Researcher: The target is the THD domain of human tumor necrosis factor ligand superfamily member 4: QVSHRYPRIQSIKVQFTEYKKEKGFILTSQKEDEIMKVQNNSVIINCDGFYLISLKGYFSQEVNISLHYQKDEEPLFQLKKVRSVNSLMVASLTYKDKVYLNVTTDNTSLDDFHVNGGELILI

The starting nanobody, numbered sequentially along its chain, is: EVQLVESGGGLVQPGRSLTLSCAASGSTFDDVITGWYRQAPGKQRELVAAILDDDTGYADSVKGRFTISRDNAKNSIYLQMNSLRPEDTALYYCARIDLGDDILAYWGQGTQVTVSS

Here is the predicted structure of the unmutated complex.
Amino acid sequence: QVSHRYPRIQSIKVQFTEYKKEKGFILTSQKEDEIMKVQNNSVIINCDGFYLISLKGYFSQEVNISLHYQKDEEPLFQLKKVRSVNSLMVASLTYKDKVYLNVTTDNTSLDDFHVNGGELILI
Amino acid sequence: EVQLVESGGGLVQPGRSLTLSCAASGSTFDDVITGWYRQAPGKQRELVAAILDDDTGYADSVKGRFTISRDNAKNSIYLQMNSLRPEDTALYYCARIDLGDDILAYWGQGTQVTVSS
């Protein structure tokens, strides 16, 4: 009859389309009552565990993009000189880790930089 | 109704290989993450490997040893487990995660993998 059960699964779907030079990406979440929450351009992790992370987006210019969970640690994910990202990764995250995106360029201004279809999902 | 049926588990010696299979029934694999989780006695269920379109992700503890794959024609996903270690002992669950407006997870009943001398 029923061949599966729904253990509770924590997830957040975050859109990012707008980049501010001094603040980074503006992150928005569609649901206010999600357990993982957006604060200060980061996703705040509320539970230790292994997280499945999907990152998608199309960039208006060539950039270096990275995904971080702590400022002093190596990034979870990094691509250099790309115009898009469509990646799946697994990360071990801890309570109160802050997941955020960083973008840099080698020699190009980010003044007019924007993202189409920017989406970050943590599960 | 989505149904997931795992198979291929068993008792094996360290260093050996196993292939787990998961037969899925239901709709297409569009915007669907499929993958494998495992749960050892007394521990939380943890993500092992997942696939979305052509992208794969692996827990650090299995990178280089395990490979996830998908056969859309057979509506099946697989986990090739090489160089098995005692710490890989667990109940392995196939999972489907729909990424629509709501994120929904579906689970199989699990297949036991035991790695012991």

All structures and outcomes here are computed predictions, untested by experiment.

Quick sanity check on G57F in CDR2 with L104I in CDR3: predicted gain, loss, or wash?

Modeller: A large loss. F57 lies against target L88, M89 and V90, where glycine made little contact, and I104 grazes target I9, but binder A50 leaves target L52. The ring may disturb neighbouring packing, though this design cannot separate the replacements.

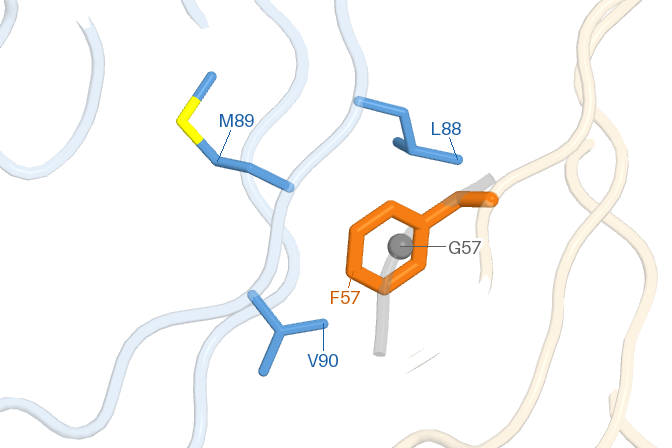
G57F beside target L88, M89 and V90, with the old side chain gray, the new one orange and target residues blue. Here and below, any dashes link polar atoms that lie close in one sampled model; a bond that most other predictions lack is treated as absent in the text.

Researcher: Is predicted binding impaired by Y106L in CDR3?

Modeller: Yes, slightly. Tyrosine brushed target H4, whereas leucine rests on target Y6. Binder D102 loses its salt bridge to target K31, which may outweigh the new packing. The starting design remains the running best.

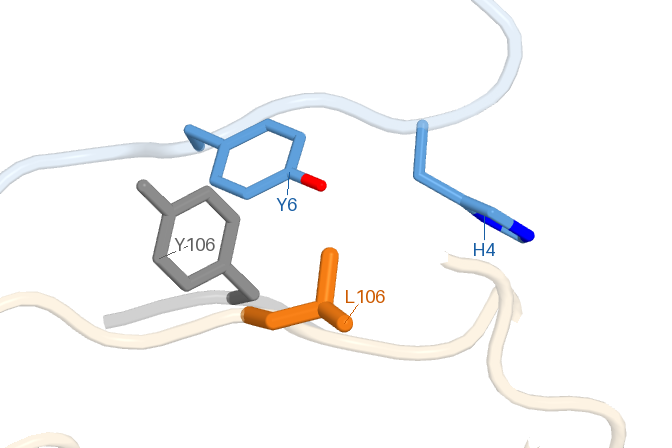
Y106L with target H4 and Y6.

Researcher: Does D55L in CDR2 cost us anything in predicted binding?

Modeller: No, it gains, and becomes the running best. Aspartate only skimmed target N86, S87 and L88, while leucine settles against them. The benefit could come from nonpolar packing, or from removing a charge that is costly to shield from water.

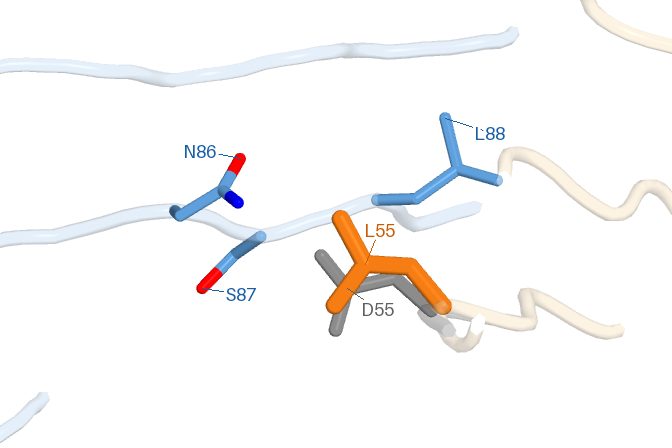
D55L with target N86, S87 and L88.

Researcher: Indicate whether adding G57Y and, in CDR3, D102Y raises, lowers, or preserves predicted binding.

Modeller: The pair preserves it, and is not kept. Y57 covers target L88, M89 and V90, and Y102 trades the salt bridge for packing against target R8 and K31. Binder E46, L47 and A50 lose contacts with target F50, V90 and L52 respectively, so gains and losses may cancel.

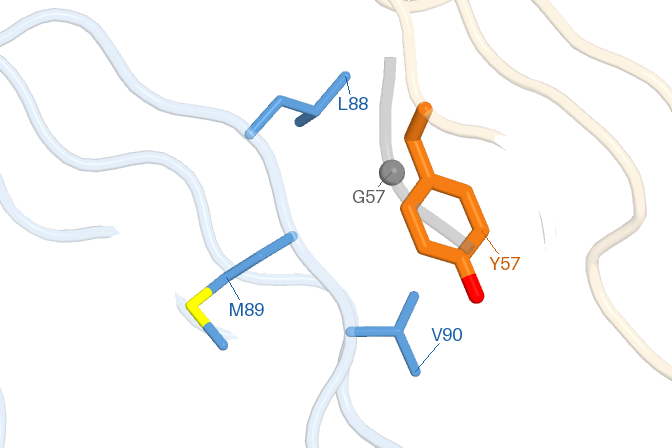
G57Y with target L88, M89 and V90.

Researcher: Quick check on L55N: predicted gain, loss, or wash?

Modeller: A wash, so leucine stays. Asparagine exchanges leucine's packing for hydrogen bonds to the side chain and backbone of target N86. Since a neutral amide shaped like aspartate does as well as leucine, the original charge may have been the drawback.

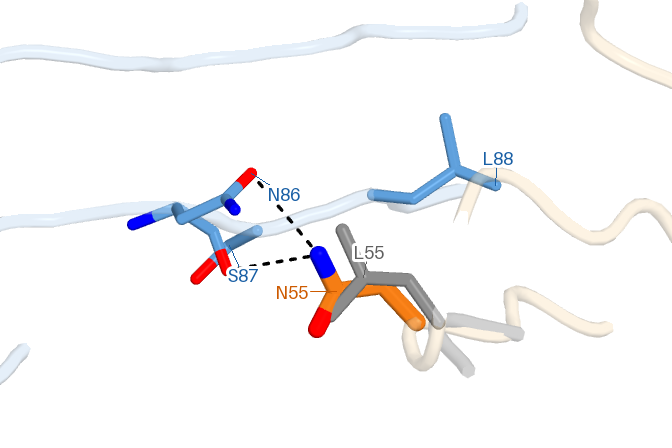
L55N with target N86, S87 and L88.

Researcher: Is modelled binding impaired by F29S in CDR1, L55G, and A105E in CDR3?

Modeller: Yes, severely. Position 29 makes no lasting target contact either way, and G55 gives up leucine's packing. E105 forms a salt bridge with target R8 in place of alanine's contact with target I9, while binder D102 and I103 lose target K31 and S11. Both CDR2 and CDR3 seem disturbed, but no single replacement can be blamed.

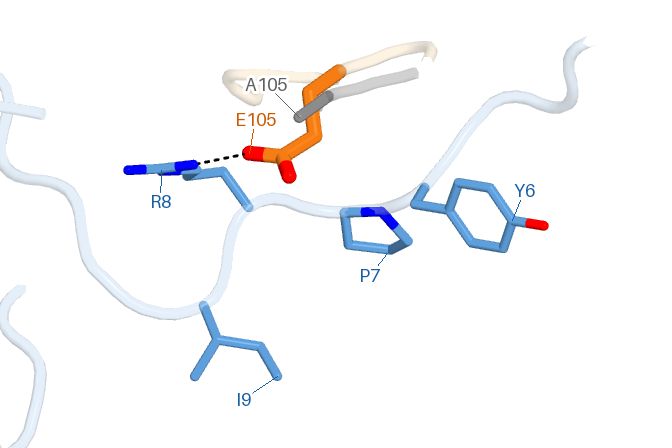
A105E with target Y6, P7, R8 and I9.

Researcher: Does A105H alone cost us anything?

Modeller: Yes, predicted binding weakens. Histidine keeps alanine's contact with target I9 and adds a backbone hydrogen bond to target V2. However, the binder shifts, and its R45 comes near target R5, where the positive charges may repel.

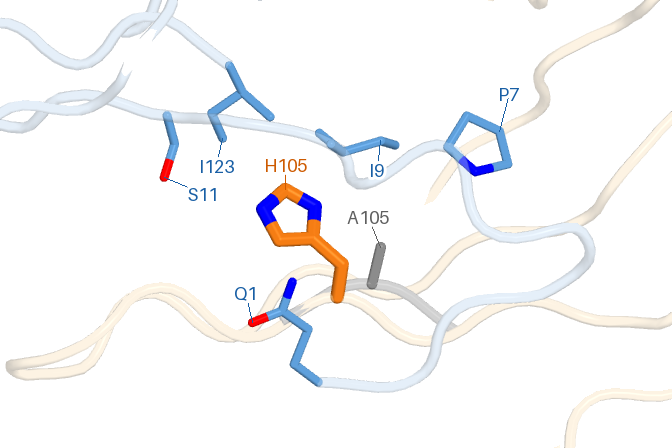
A105H with target Q1, P7, I9, S11 and I123.

Researcher: Do L55M, D102E and A105V together raise, lower, or preserve predicted binding?

Modeller: They lower it. Each inherits its predecessor's contacts: M55 with target N86, S87 and L88, E102 with target K31, and V105 with target I9. The contacts do not explain the decline.

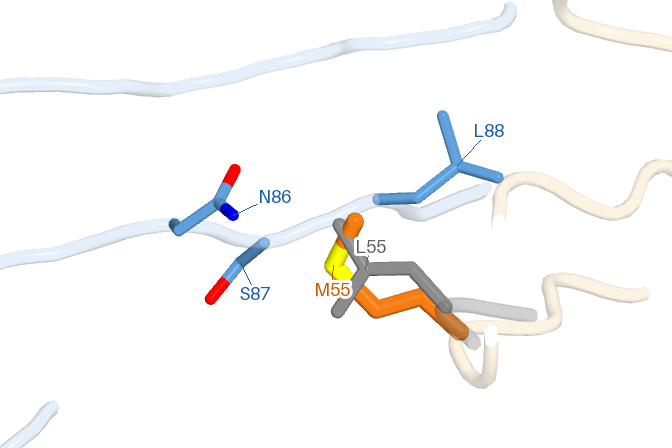
L55M with target N86, S87 and L88.

Researcher: L55N with A105M: predicted gain, loss, or wash?

Modeller: A wash, leaving the running best unchanged. N55 again swaps packing for hydrogen bonds to target N86. M105 retains the contact with target I9 and adds a backbone hydrogen bond to target Y6. Flexible methionine seems tolerated in this pairing.

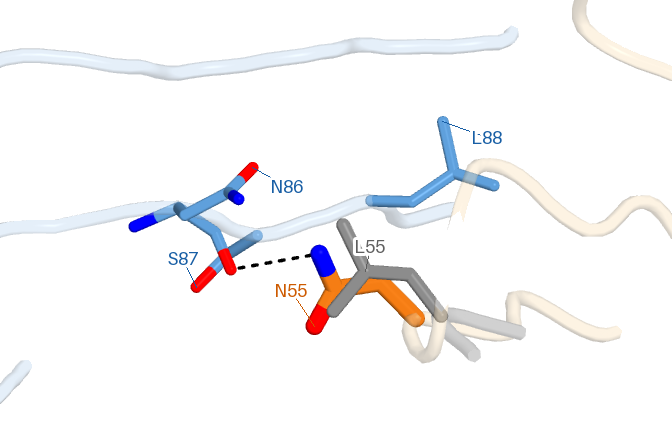
L55N beside target N86, S87 and L88.

Researcher: Is predicted binding impaired by Y58W in CDR2 with A105I?

Modeller: Yes, impaired. Tryptophan, like tyrosine, hardly reaches target V90. Isoleucine only grazes target I9 and I123, whereas alanine sat against I9, and the binder moves. Its branched shape may fit poorly, though its effect is not isolated.

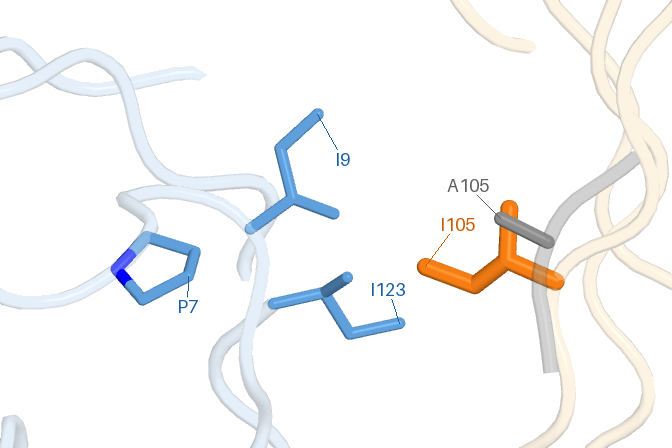
A105I with target P7, I9 and I123.

Researcher: Do T56I and G57L in CDR2, with A105I, cost us anything?

Modeller: No cost; predicted binding holds, but none is kept. I56 loses a faint contact with target L88, L57 gains packing against target L88, M89 and V90, and I105 sits loosely by target I9. The binder shifts and its framework residues E46 and L47 lose their packing, perhaps offsetting a new salt bridge from binder D31 to target K56.

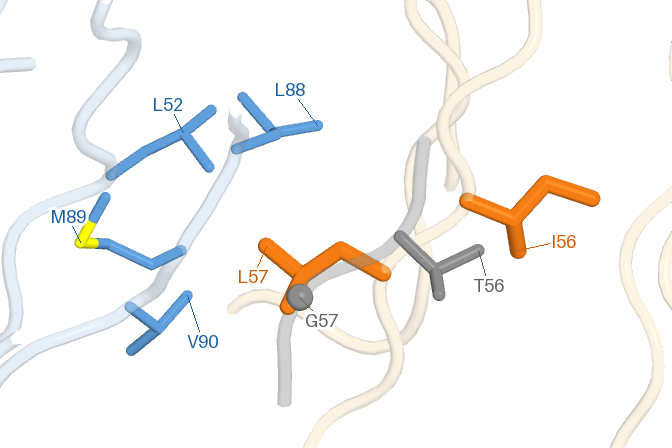
G57L and T56I with target L52, L88, M89 and V90.

Researcher: Indicate whether L52R in the binder's CDR2, with D102E, raises, lowers, or preserves predicted binding.

Modeller: The pair raises it slightly, and joins D55L in the running best. Leucine scarcely met target L88, while the longer arginine hydrogen-bonds to target S54, although nearby target K56 shares its charge. E102 keeps the salt bridge to target K31. The new hydrogen bond plausibly helps, but neither replacement is tested alone.

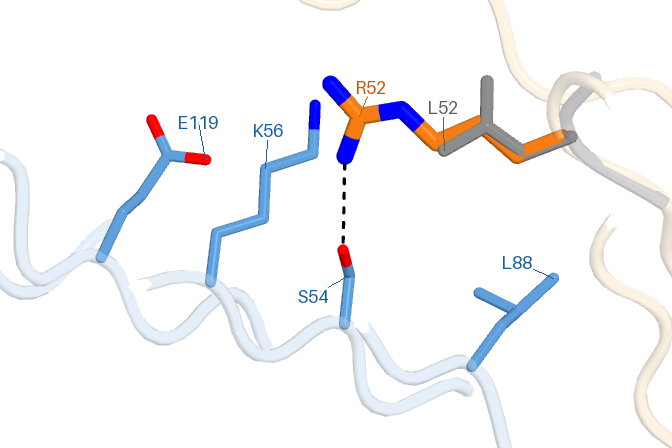
Binder L52R with target S54, K56, L88 and E119.

Researcher: Quick sanity check on L55G with L104I: predicted gain, loss, or wash?

Modeller: Loss. Glycine surrenders leucine's packing against target N86 and S87, while position 104 touches target R5 with either side chain. Binder A105 also leaves target I9. Those losses may outweigh a new salt bridge between binder D53 and target K56.

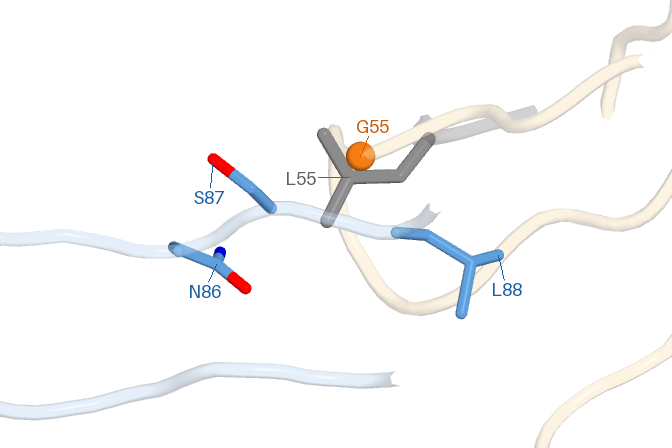
L55G with target N86, S87 and L88.

Researcher: Is computed binding impaired by A59Y in CDR2 with Y106S?

Modeller: Yes, impaired. Y59 reaches target F50, whereas alanine only brushed target V90, and S106 maintains tyrosine's contact with target R5. New salt bridges even appear elsewhere, so the contacts offer no clear cause.

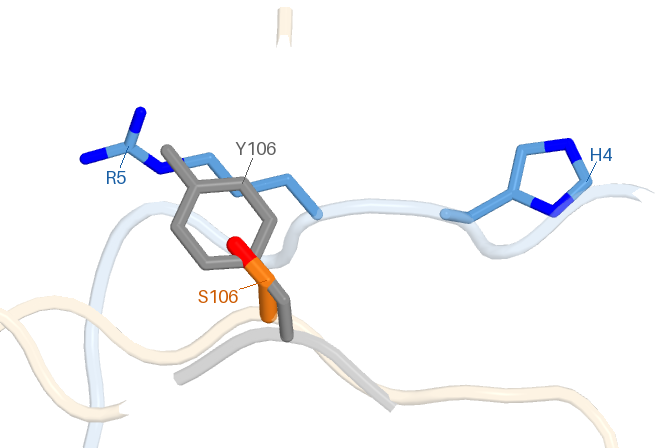
Y106S with target H4 and R5.

Researcher: Does G57F by itself cost us anything?

Modeller: Yes, predicted binding falls. The ring covers target L88, M89 and V90, which glycine only skimmed, but binder L47 and A50 lose target V90 and L52, and binder E102 loses its bridge to target K31. Filling this space apparently costs contacts elsewhere.

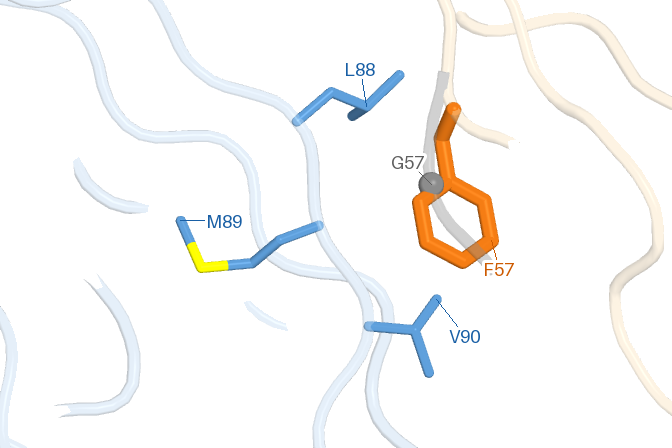
G57F with target L88, M89 and V90.

Researcher: Do L55G, G57F and A105R together raise, lower, or preserve predicted binding?

Modeller: They raise it, and all enter the running best. G55 sheds leucine's packing, F57 lies against target L88, M89 and V90, and R105 keeps the contact with target I9. Binder L47 and A50 lose the same contacts again, but binder I33 and R52 now meet target L88, and binder D53 pairs with target K56.

Earlier designs containing L55G or G57F all fare worse, so context matters. Glycine may let CDR2 bend to accommodate the ring, though R105 could also be responsible.

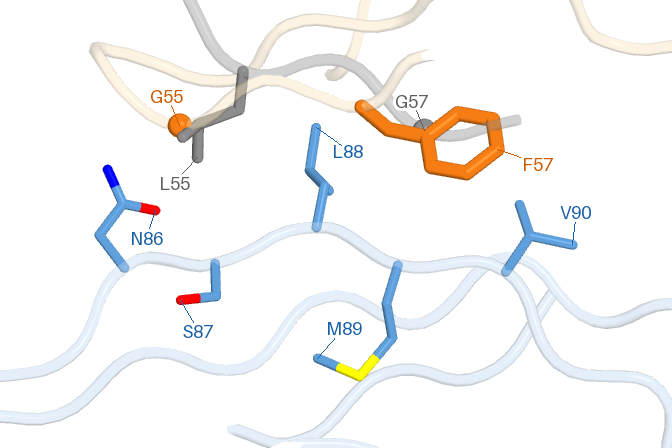
G57F and L55G with target N86, S87, L88, M89 and V90.

Researcher: Quick check on E102D: predicted gain, loss, or wash?

Modeller: A wash, so glutamate stays. In the running best it forms a salt bridge with target R8, while the shorter aspartate pairs with target R5 and K31. This basic region seems to offer partners for either acid.

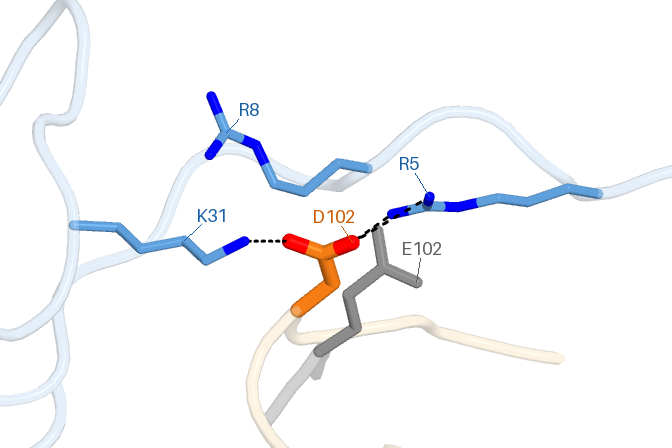
E102D with target R5, R8 and K31.

Researcher: Is predicted binding impaired by E102W with R105M?

Modeller: Yes, impaired. Tryptophan rests against target R8 and K31 but cannot replace the salt bridge, while M105 still touches target I9. Binder G100 loses its backbone hydrogen bond to target K13, and binder I33 leaves target L52. These losses may explain the result, without singling out either replacement.

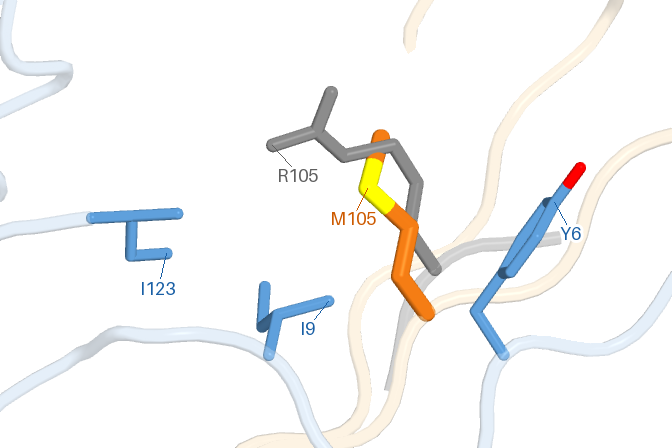
R105M with target Y6, I9 and I123.

Researcher: Do G55N, F57A and E102D cost us anything?

Modeller: No cost; predicted binding holds, and the running best stands. N55 adds hydrogen bonds to target N86, A57 keeps target L88 and M89 but loses V90, and D102 bridges to target K31 instead of R8. The added bonds may compensate for losing the ring.

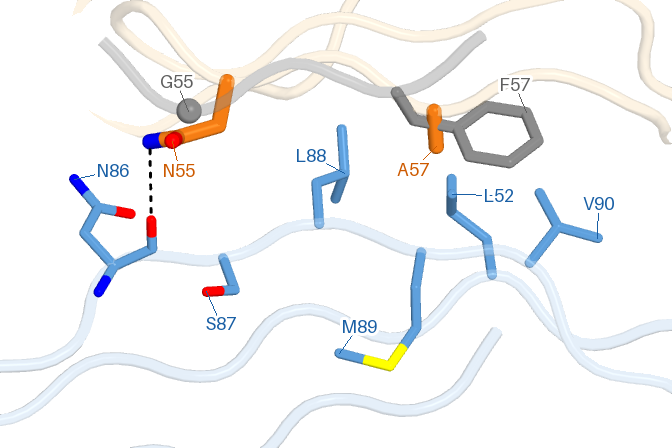
F57A and G55N with target L52 and the stretch from N86 to V90.

Researcher: Which design is best overall?

Modeller: The one carrying L52R, D55G, G57F, D102E and A105R. It is predicted to bind far better than the start, with a confidently modelled interface.

Its sequence is: EVQLVESGGGLVQPGRSLTLSCAASGSTFDDVITGWYRQAPGKQRELVAAIRDDGTFYADSVKGRFTISRDNAKNSIYLQMNSLRPEDTALYYCARIDLGDEILRYWGQGTQVTVSS

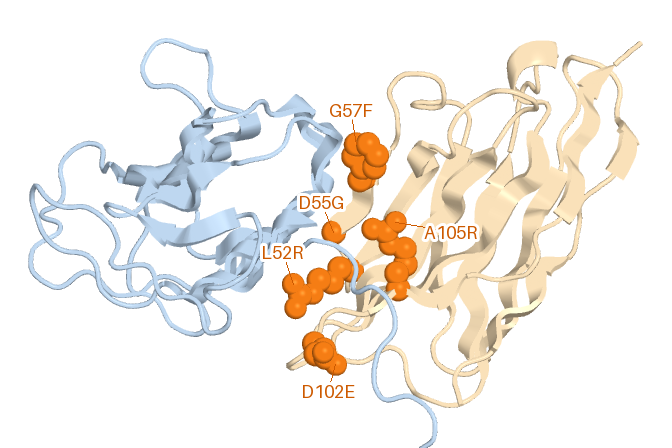
The final complex, with the target pale blue, the binder pale orange and side chains that differ from the start as orange spheres.

Researcher: What does this target want from a binder?

Modeller: The predictions favor nonpolar side chains over two patches. Binder I33, L47 and F57 cover the patch formed by target L52, L88, M89 and V90. Binder I97, L99 and I103 cover target I9, I121 and I123, while the backbone of binder L99 and G100 hydrogen-bonds to target K13.

Around these, they favor complementary polar groups. Binder R52 reaches target S54 and E119, binder D53 pairs with target K56, and binder D54 hydrogen-bonds to target N86. Either acid suits position 102, near target R8 and K31.

Positions 55 and 57 are best chosen together. Leucine or asparagine at 55 works with glycine at 57, while glycine at 55 with phenylalanine at 57 is favored alongside R105, as is asparagine with alanine. Position 105 accepts alanine, methionine or arginine against target I9, depending on the other replacements.

The predictions argue against the original aspartate at 55, histidine at 105, and phenylalanine added alone at 57. They also discourage adding bulk just to gain contact, since new packing here often comes at the expense of existing interactions.